# Shaping a nanobody against F165

The target is F165, a bacterial protein, or possibly one domain of it.

Target sequence: MTGRQDIVVSDDQIQVVVNRQNSQRPQQLYRNLQRLGIRNVHFIPLLEHDRNGMLTEDSLCSADWGRFLNSVFDIWVREDIQRISVRLFG

The binder is a 118-residue nanobody, numbered sequentially along its chain.

Starting sequence: EVQLQESGGGLVQAGGSLRLSCAASGSLEGFSLMGWYRQAPGKQREVVAVIFLDGARVYVDSVKGRFTISRDNAKNTVYLQMNSLKPEDTAVYYCNVDSLDSPGTEEWGKGTLVTVSS

This is the structural model for those sequences.
């Protein structure tokens, strides 16, 4: 196993912007956050509007947001509930 | 198998802007993200911003709203637009790529120095 010596993720809150595409792979996203040593996470759904006031195609709809959060919650509660603060899960 | 070349660092006054670029040569197949880390003198290397190849963006809180990570898929290049720079942003900035599935498969650039004077 080769590790990342001398890499430290700040103890500050890490903001993670979730869009339609990346919401499809919540396990991979969460594993990468764990590997980076992140201790405080705030997931933010991408909500962008075009000049006509309509949501863009990259914007995250509520159903995908909910599925993303459920998947992340399942990992978090098993592995990190005592070690990583996720703002929405308290 | 991938090589990373950073550019765009330099000396800038506080409040100014810089745009860092990191071009990847070779295939990004198997990698899931590109990112920027920084290391200030006497400190450990820390994450600044990461973009997943599916578009997710991650920022440390101290740079959110000031820095923007973006990617040009056609050129396999990631950018870090740094606005409202502060002296505490002074560091060597490193580009990296990493996979989702295997620890220790990351590749790093050589770094580019950013110095922010007051």
């Amino acid at each position: 196993m080769t590790g990342r010596q001398d890499i430290v993720v700040s103890d500050d809150q890490i903001q993670v912007v979730v869009n339609r595409q990346n919401s499809q792979r919540p396990q991979q996203l969460y594993r990468n956050l764990q590997r980076l040593g992140i201790r405080n996470v705030h997931f933010i759904p991408l909500l962008e509007h075009d000049r006509n006031g309509m949501l863009t195609e990259d914007s995250l709809c509520s159903a995908d947001w909910g599925r993303f959060l459920n998947s992340v919650f399942d990992i978090w509660v098993r592995e990190d509930i005592q070690r990583i603060s996720v703002r929405l899960f308290g | 198998e991938v090589q990373l070349q950073e550019s765009g660092g330099g000396l800038v006054q506080a409040g100014g802007s810089l745009r860092l670029s990191c071009a990847a040569s070779g295939s990004l197949e198997g990698f899931s993200l590109m990112g920027w880390y920084r290391q200030a003198p006497g400190k450990q290397r820390e994450v600044v911003a990461v973009i997943f190849l599916d578009g997710a963006r991650v920022y440390v809180d101290s740079v959110k709203g000031r820095f923007t990570i973006s990617r040009d898929n056609a050129k396999n290049t990631v950018y870090l637009q740094m606005n409202s720079l502060k002296p505490e942003d002074t560091a060597v900035y490193y580009c990296n790529v990493d996979s989702l599935d295997s620890p220790g498969t990351e590749e790093w650039g050589k770094g580019t120095l950013v110095t922010v004077s007051s």

The site includes the target's N-terminal loop, a strand at I14 to V17, and the helical surface around N22 and N32. The binder's framework and CDR2 line the loop and strand, while CDR3 reaches target R4 and N32.

All structures and binding outcomes here are computed predictions, not measured results. Each mutant is compared with the template, the best design so far, and replaces it only if favored.

## 1. What do L53S and E106S do?

The calculation favors this mutant, making it the template. Binder position 106 gives up a salt bridge to target R4, so that pairing appears dispensable. Position 53 has no steady contact either way. Binder F52 gains packing on target L33, although neither mutation can be credited alone.

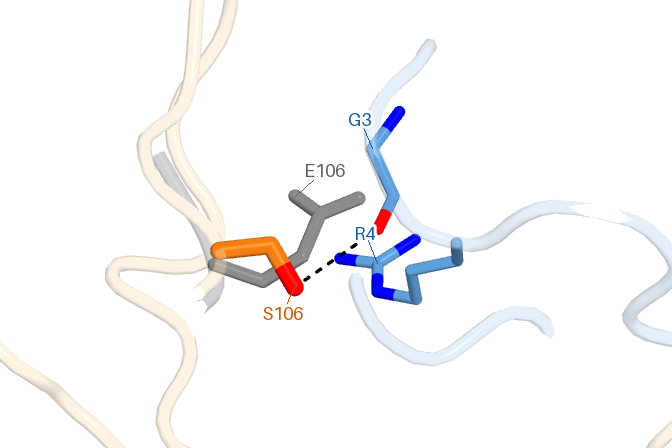
E106S near target G3 and R4, with the old side chain gray, the new one orange and target residues blue, as in all close-ups. These views use one predicted model apiece and draw its polar contacts as dashes; a bond that most other predictions lack is treated as absent in the text.

## 2. How do D54Y and P103D fare?

They are disfavored. In CDR2, the aspartate only grazes the target, whereas the tyrosine packs against target N22, Q28 and L29. Position 103 makes no steady contact before or after. The added packing leaves the setback unexplained.

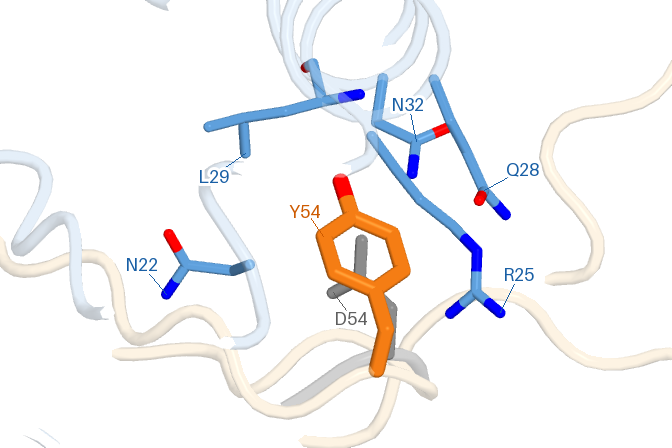
D54Y with target N22, Q28 and L29.

## 3. What happens with V58A and S102G?

The mutant is strongly disfavored, with no reliable binding pose. The template's V58 rests on target V16, and alanine may be too short to cover that hydrophobic spot. Glycine could also loosen CDR3, where binder S102 only brushes target M1.

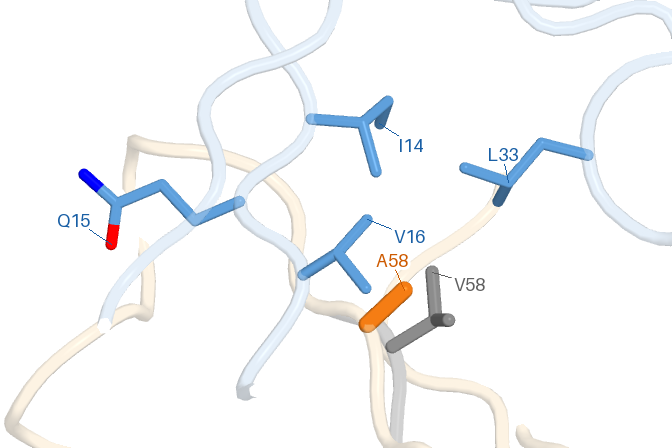
V58A with target I14, V16 and L33.

## 4. What about A56I, D98Y, L100V and S102N?

The calculation strongly disfavors the set and cannot place the binder confidently. In the template, A56 fits against target N22 and L29, D98 pairs with target R4, and L100 lies on target R35 and L36. Crowding at 56 or lost charge at 98 could each contribute.

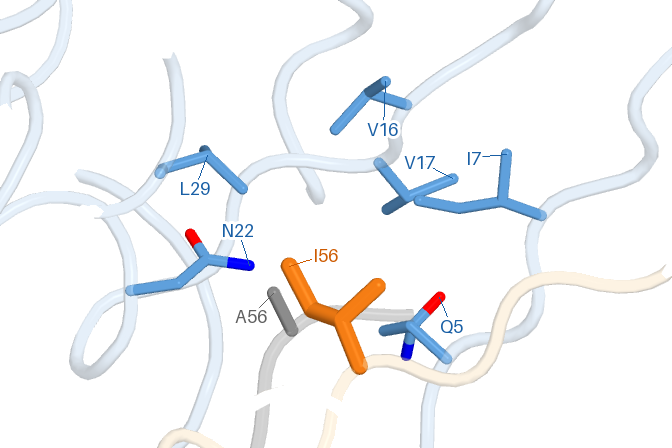
A56I with target N22 and L29.

## 5. Where do D98S and L100I lead?

This CDR3 pair is heavily disfavored, and the pose becomes uncertain. Serine cannot keep the salt bridge to target R4. Isoleucine branches closer to the backbone than leucine, which may alter the fit against target R35 and L36.

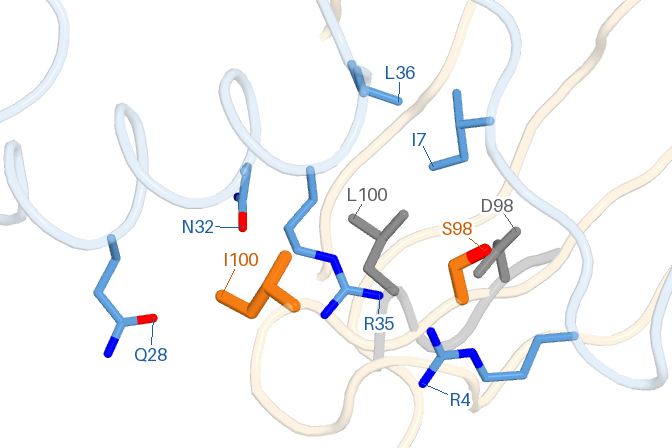
D98S and L100I with target R4, R35 and L36.

## 6. What do F52T, R57T and L100F bring?

They are disfavored by a wide margin, with no dependable pose. Threonine removes the ring that lies on target N32 and L33, while phenylalanine adds bulk beside target R35 and L36. Binder R57 bonds to target V17 through its backbone, which threonine could in principle still do.

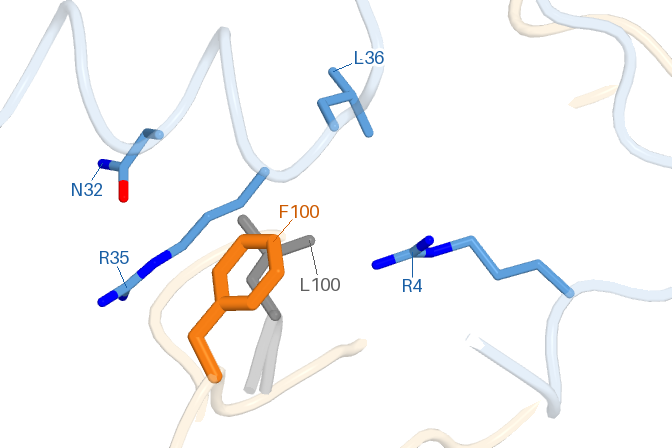
L100F, laid onto the template's pose, with target R35 and L36.

## 7. How do F52E, D54G, A56L and D98Y fare?

Together they are strongly disfavored, and no clear pose emerges. They put a charge where binder F52 meets target L33, enlarge the side chain facing target N22 and L29, and remove the acid paired with target R4. Any of these, or the flexible glycine, could be responsible.

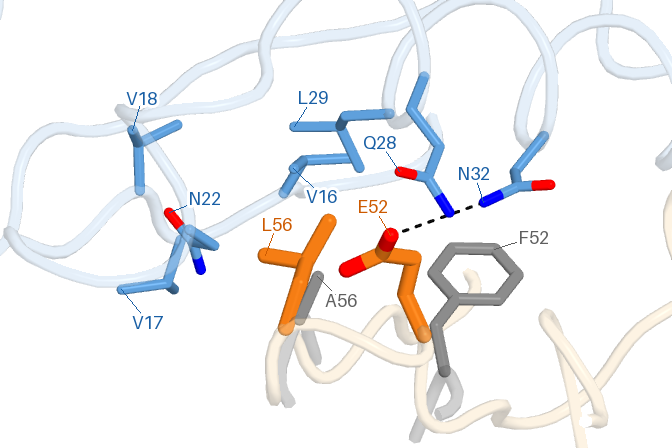
F52E and A56L with target N22, L29 and N32.

## 8. What follows from F52Y and L100I?

The calculation strongly disfavors even these conservative mutations, leaving the pose unresolved. One adds a hydroxyl to the ring on target N32 and L33, and the other reshapes the side chain on target R35 and L36. This helical surface may be sensitive to shape.

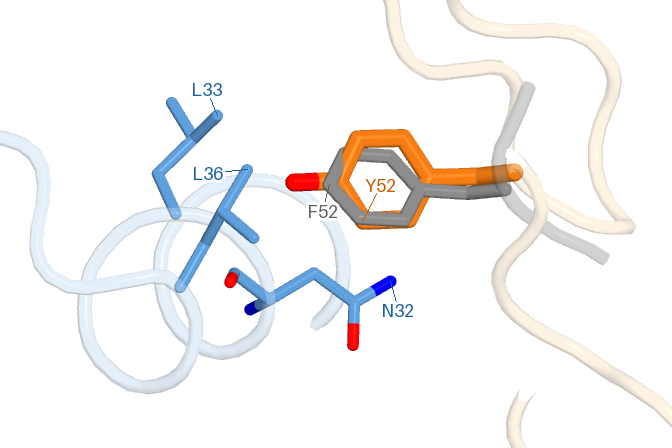
F52Y, laid onto the template's pose, with target N32, L33 and L36.

## 9. What do D54Y, A56T and P103D do together?

The combination is disfavored. Binder T56 hydrogen-bonds to target N22 and keeps alanine's packing on target L29. Binder Y54 packs only on target Q28, and D103 finds no steady partner. The new bond does not rescue the pair from mutant 2.

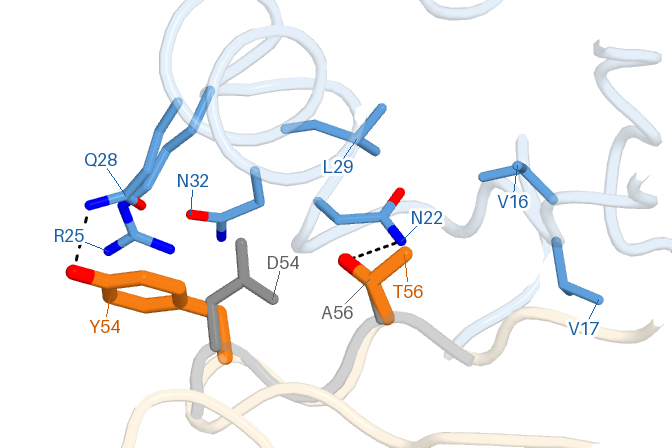
D54Y and A56T with target N22, Q28 and L29.

## 10. How about E29S and A56T?

This pair is favored and carried forward. Binder T56 again bonds to target N22 while touching target L29, plausibly because threonine offers both a hydroxyl and a methyl. Target L36 now meets binder L33 instead of L100. E29S, in CDR1, makes no steady contact but may still contribute.

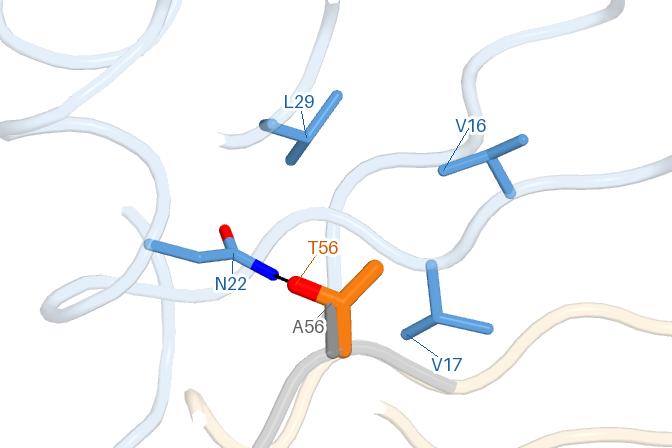
A56T with target N22 and L29.

## 11. What comes of D54Y and T105L?

The mutant is sharply disfavored and lacks a trustworthy pose. The template's D54 only skims target Q28 and N32, and its T105 has no steady partner, so lost contacts do not explain the result.

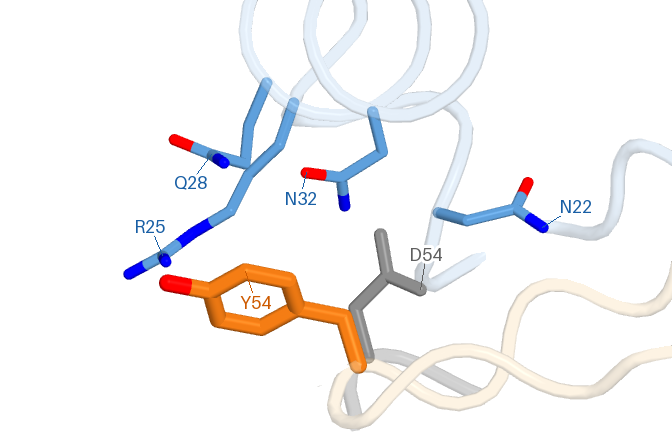
D54Y with target Q28 and N32.

## 12. Where do F52T and R57T leave the design?

It is strongly disfavored, with no settled pose. Binder F52 covers target N32 and L36 in this template, and threonine may be too small and polar to replace it. R57T could also disturb the backbone pairing with target V17.

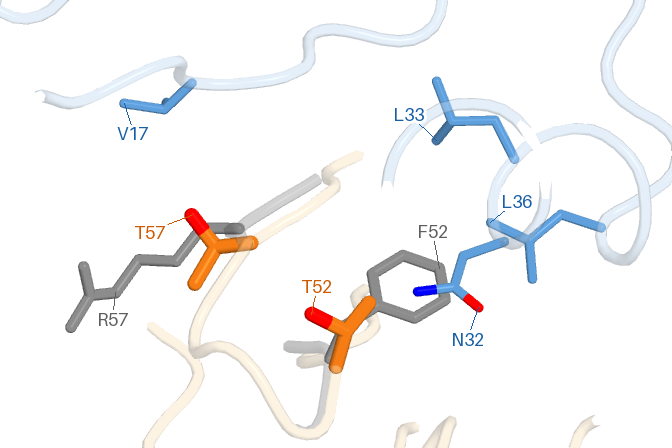
F52T and R57T with target V17, N32 and L36.

## 13. What happens with F52G and D98S?

The calculation heavily disfavors them, and the binder's placement is uncertain. Glycine removes the side chain lying on target N32 and L36, while serine removes the charge paired with target R4. Their effects cannot be separated.

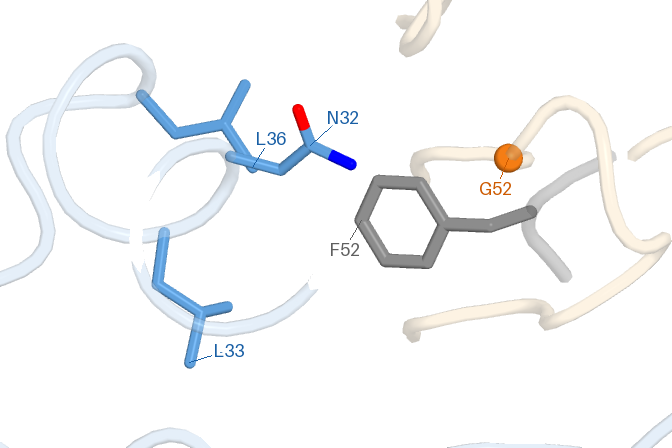
F52G with target N32, L33 and L36.

## 14. What do F52L, Y59D, L100V and S106A do?

The set is favored and becomes the template. Binder L52 keeps the packing on target N32, while binder V50 takes up target L36. Binder V100 touches target R31, N32 and R35, where leucine reached only R35. In CDR1, S32 gains a hydrogen bond to target N32.

Binder D59 keeps the backbone bond to target Q15, and A106 still only grazes target G3. Positions 57 and 59 lose contacts with target V17, and T56 leaves target L29. Smaller hydrophobic side chains may let the helix sit closer, although L100V also appears in the disfavored mutant 4.

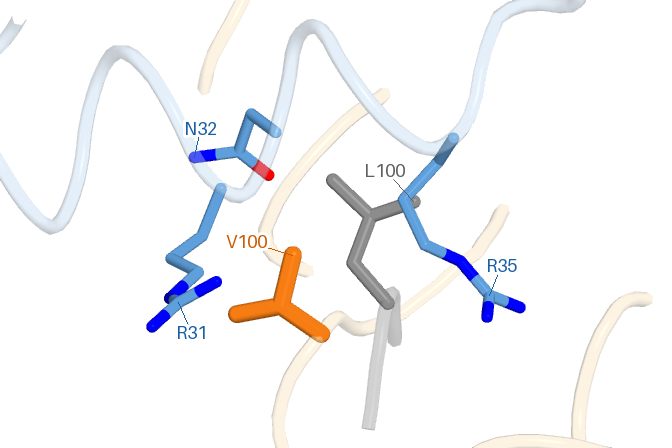
L100V, with the old binder laid onto the new pose, beside target R31, N32 and R35.

## 15. How do L52F, D98R and S99L fare?

They are strongly disfavored, without a credible pose. The template's D98 now forms its salt bridge with target R35, so arginine would probably face a like charge. The restored ring may also crowd target N32. Binder S99 has no steady contact to lose.

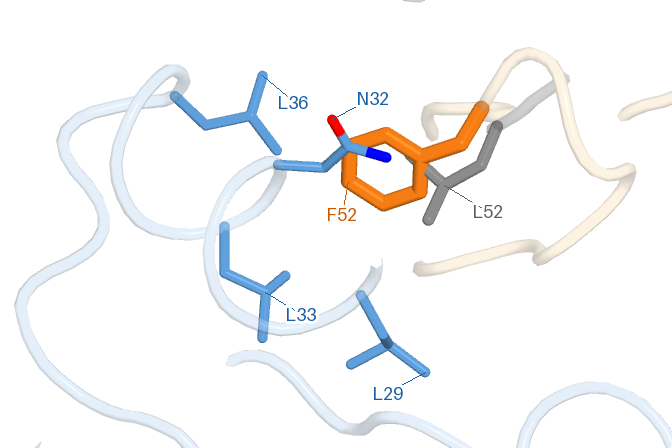
L52F with target N32, L33 and L36.

## 16. What about D98R and A106S?

This pair is disfavored by a large margin, and the pose is unreliable. Position 106 hardly meets target G3 and carries serine in earlier templates. Charge reversal opposite target R35 is therefore the likelier cause.

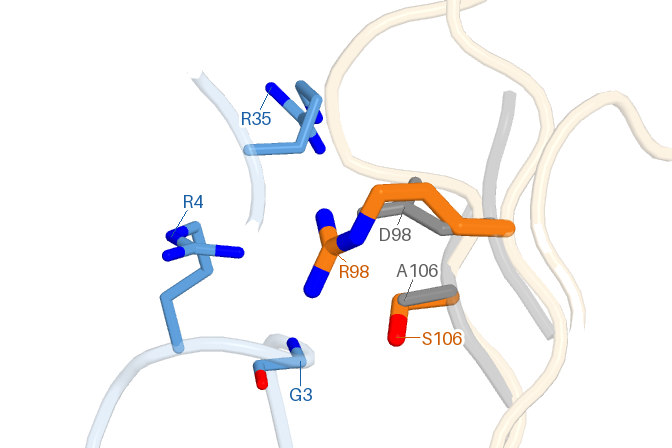
D98R and A106S, laid onto the template's pose, with target G3, R4 and R35.

## 17. What do V58I and D98N bring?

The calculation strongly disfavors them. Binder I58 keeps valine's packing on target I14, V16 and L33 and adds L36. Binder N98 touches target R35 but cannot form the salt bridge. Binder V100 also leaves R35, and binder R45 loses its backbone bond to target V8. Lost charge plausibly outweighs the extra packing, though isoleucine may itself fit poorly.

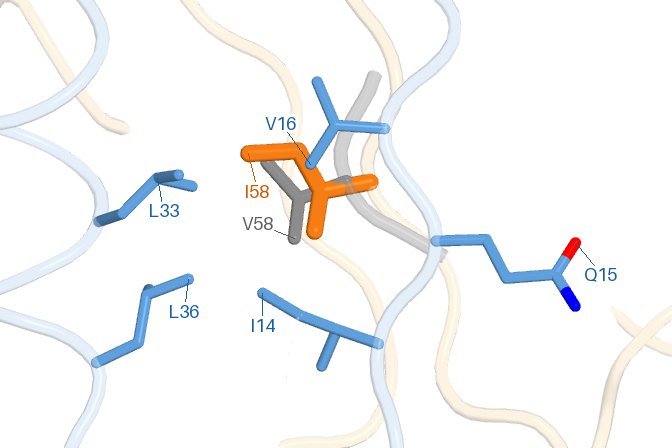
V58I with target I14, V16, L33 and L36.

## 18. What follows from L33V, D54Y and S102G?

The mutant is favored and kept. Where aspartate only brushes target N22, binder Y54 packs on target Q21, N22 and R25, hydrogen-bonds to R25, and makes a backbone hydrogen bond to target N19. Binder V33 keeps target N32 but releases R35 and L36, while position 102 still has no steady contact. Framework contacts slide about one residue along the target's N-terminal loop.

D54Y appears in three disfavored mutants, so its value probably depends on the surrounding residues.

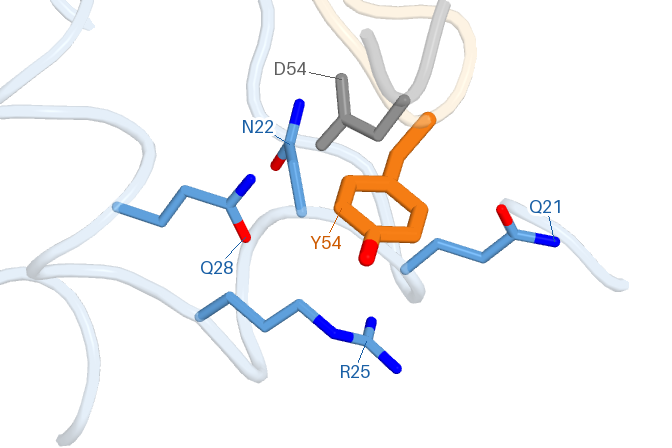
D54Y with target Q21, N22 and R25.

## What does this target want?

Mutant 18 is the best design overall, strongly favored over the start and with a confidently predicted interface.

Final sequence: EVQLQESGGGLVQAGGSLRLSCAASGSLSGFSVMGWYRQAPGKQREVVAVILSYGTRVDVDSVKGRFTISRDNAKNTVYLQMNSLKPEDTAVYYCNVDSVDGPGTAEWGKGTLVTVSS

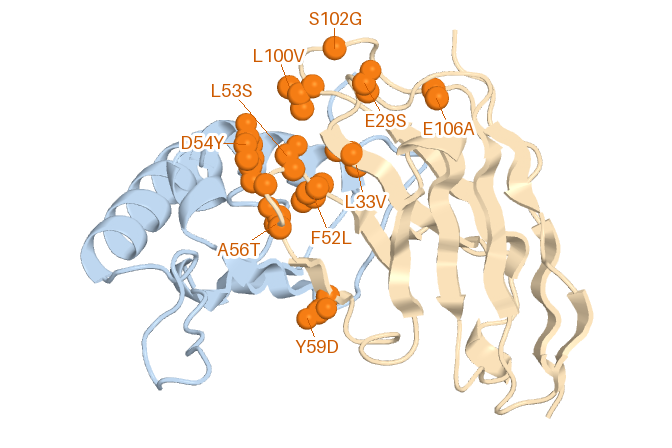
The final complex, with the target pale blue, the binder pale orange and side chains that differ from the start as orange spheres.

The predictions favor keeping the backbone pairing of binder R57, D59 and D61 with target V17, Q15 and Q13, along with framework Y37, R45 and W108 around target V8. Against the helix bearing target N32, they favor modest hydrophobic side chains at binder 33, 50, 52 and 100, with serine at 32 for a hydrogen bond. Threonine at binder 56 suits target N22, while tyrosine at 54 is favored only in the final setting.

They also favor an acid at binder 98, opposite target R35: every mutant replacing that aspartate is strongly disfavored, though always alongside other mutations. With the same caveat, the predictions argue against glycine, polar or charged side chains at binder 52, and against resizing the valine at 58.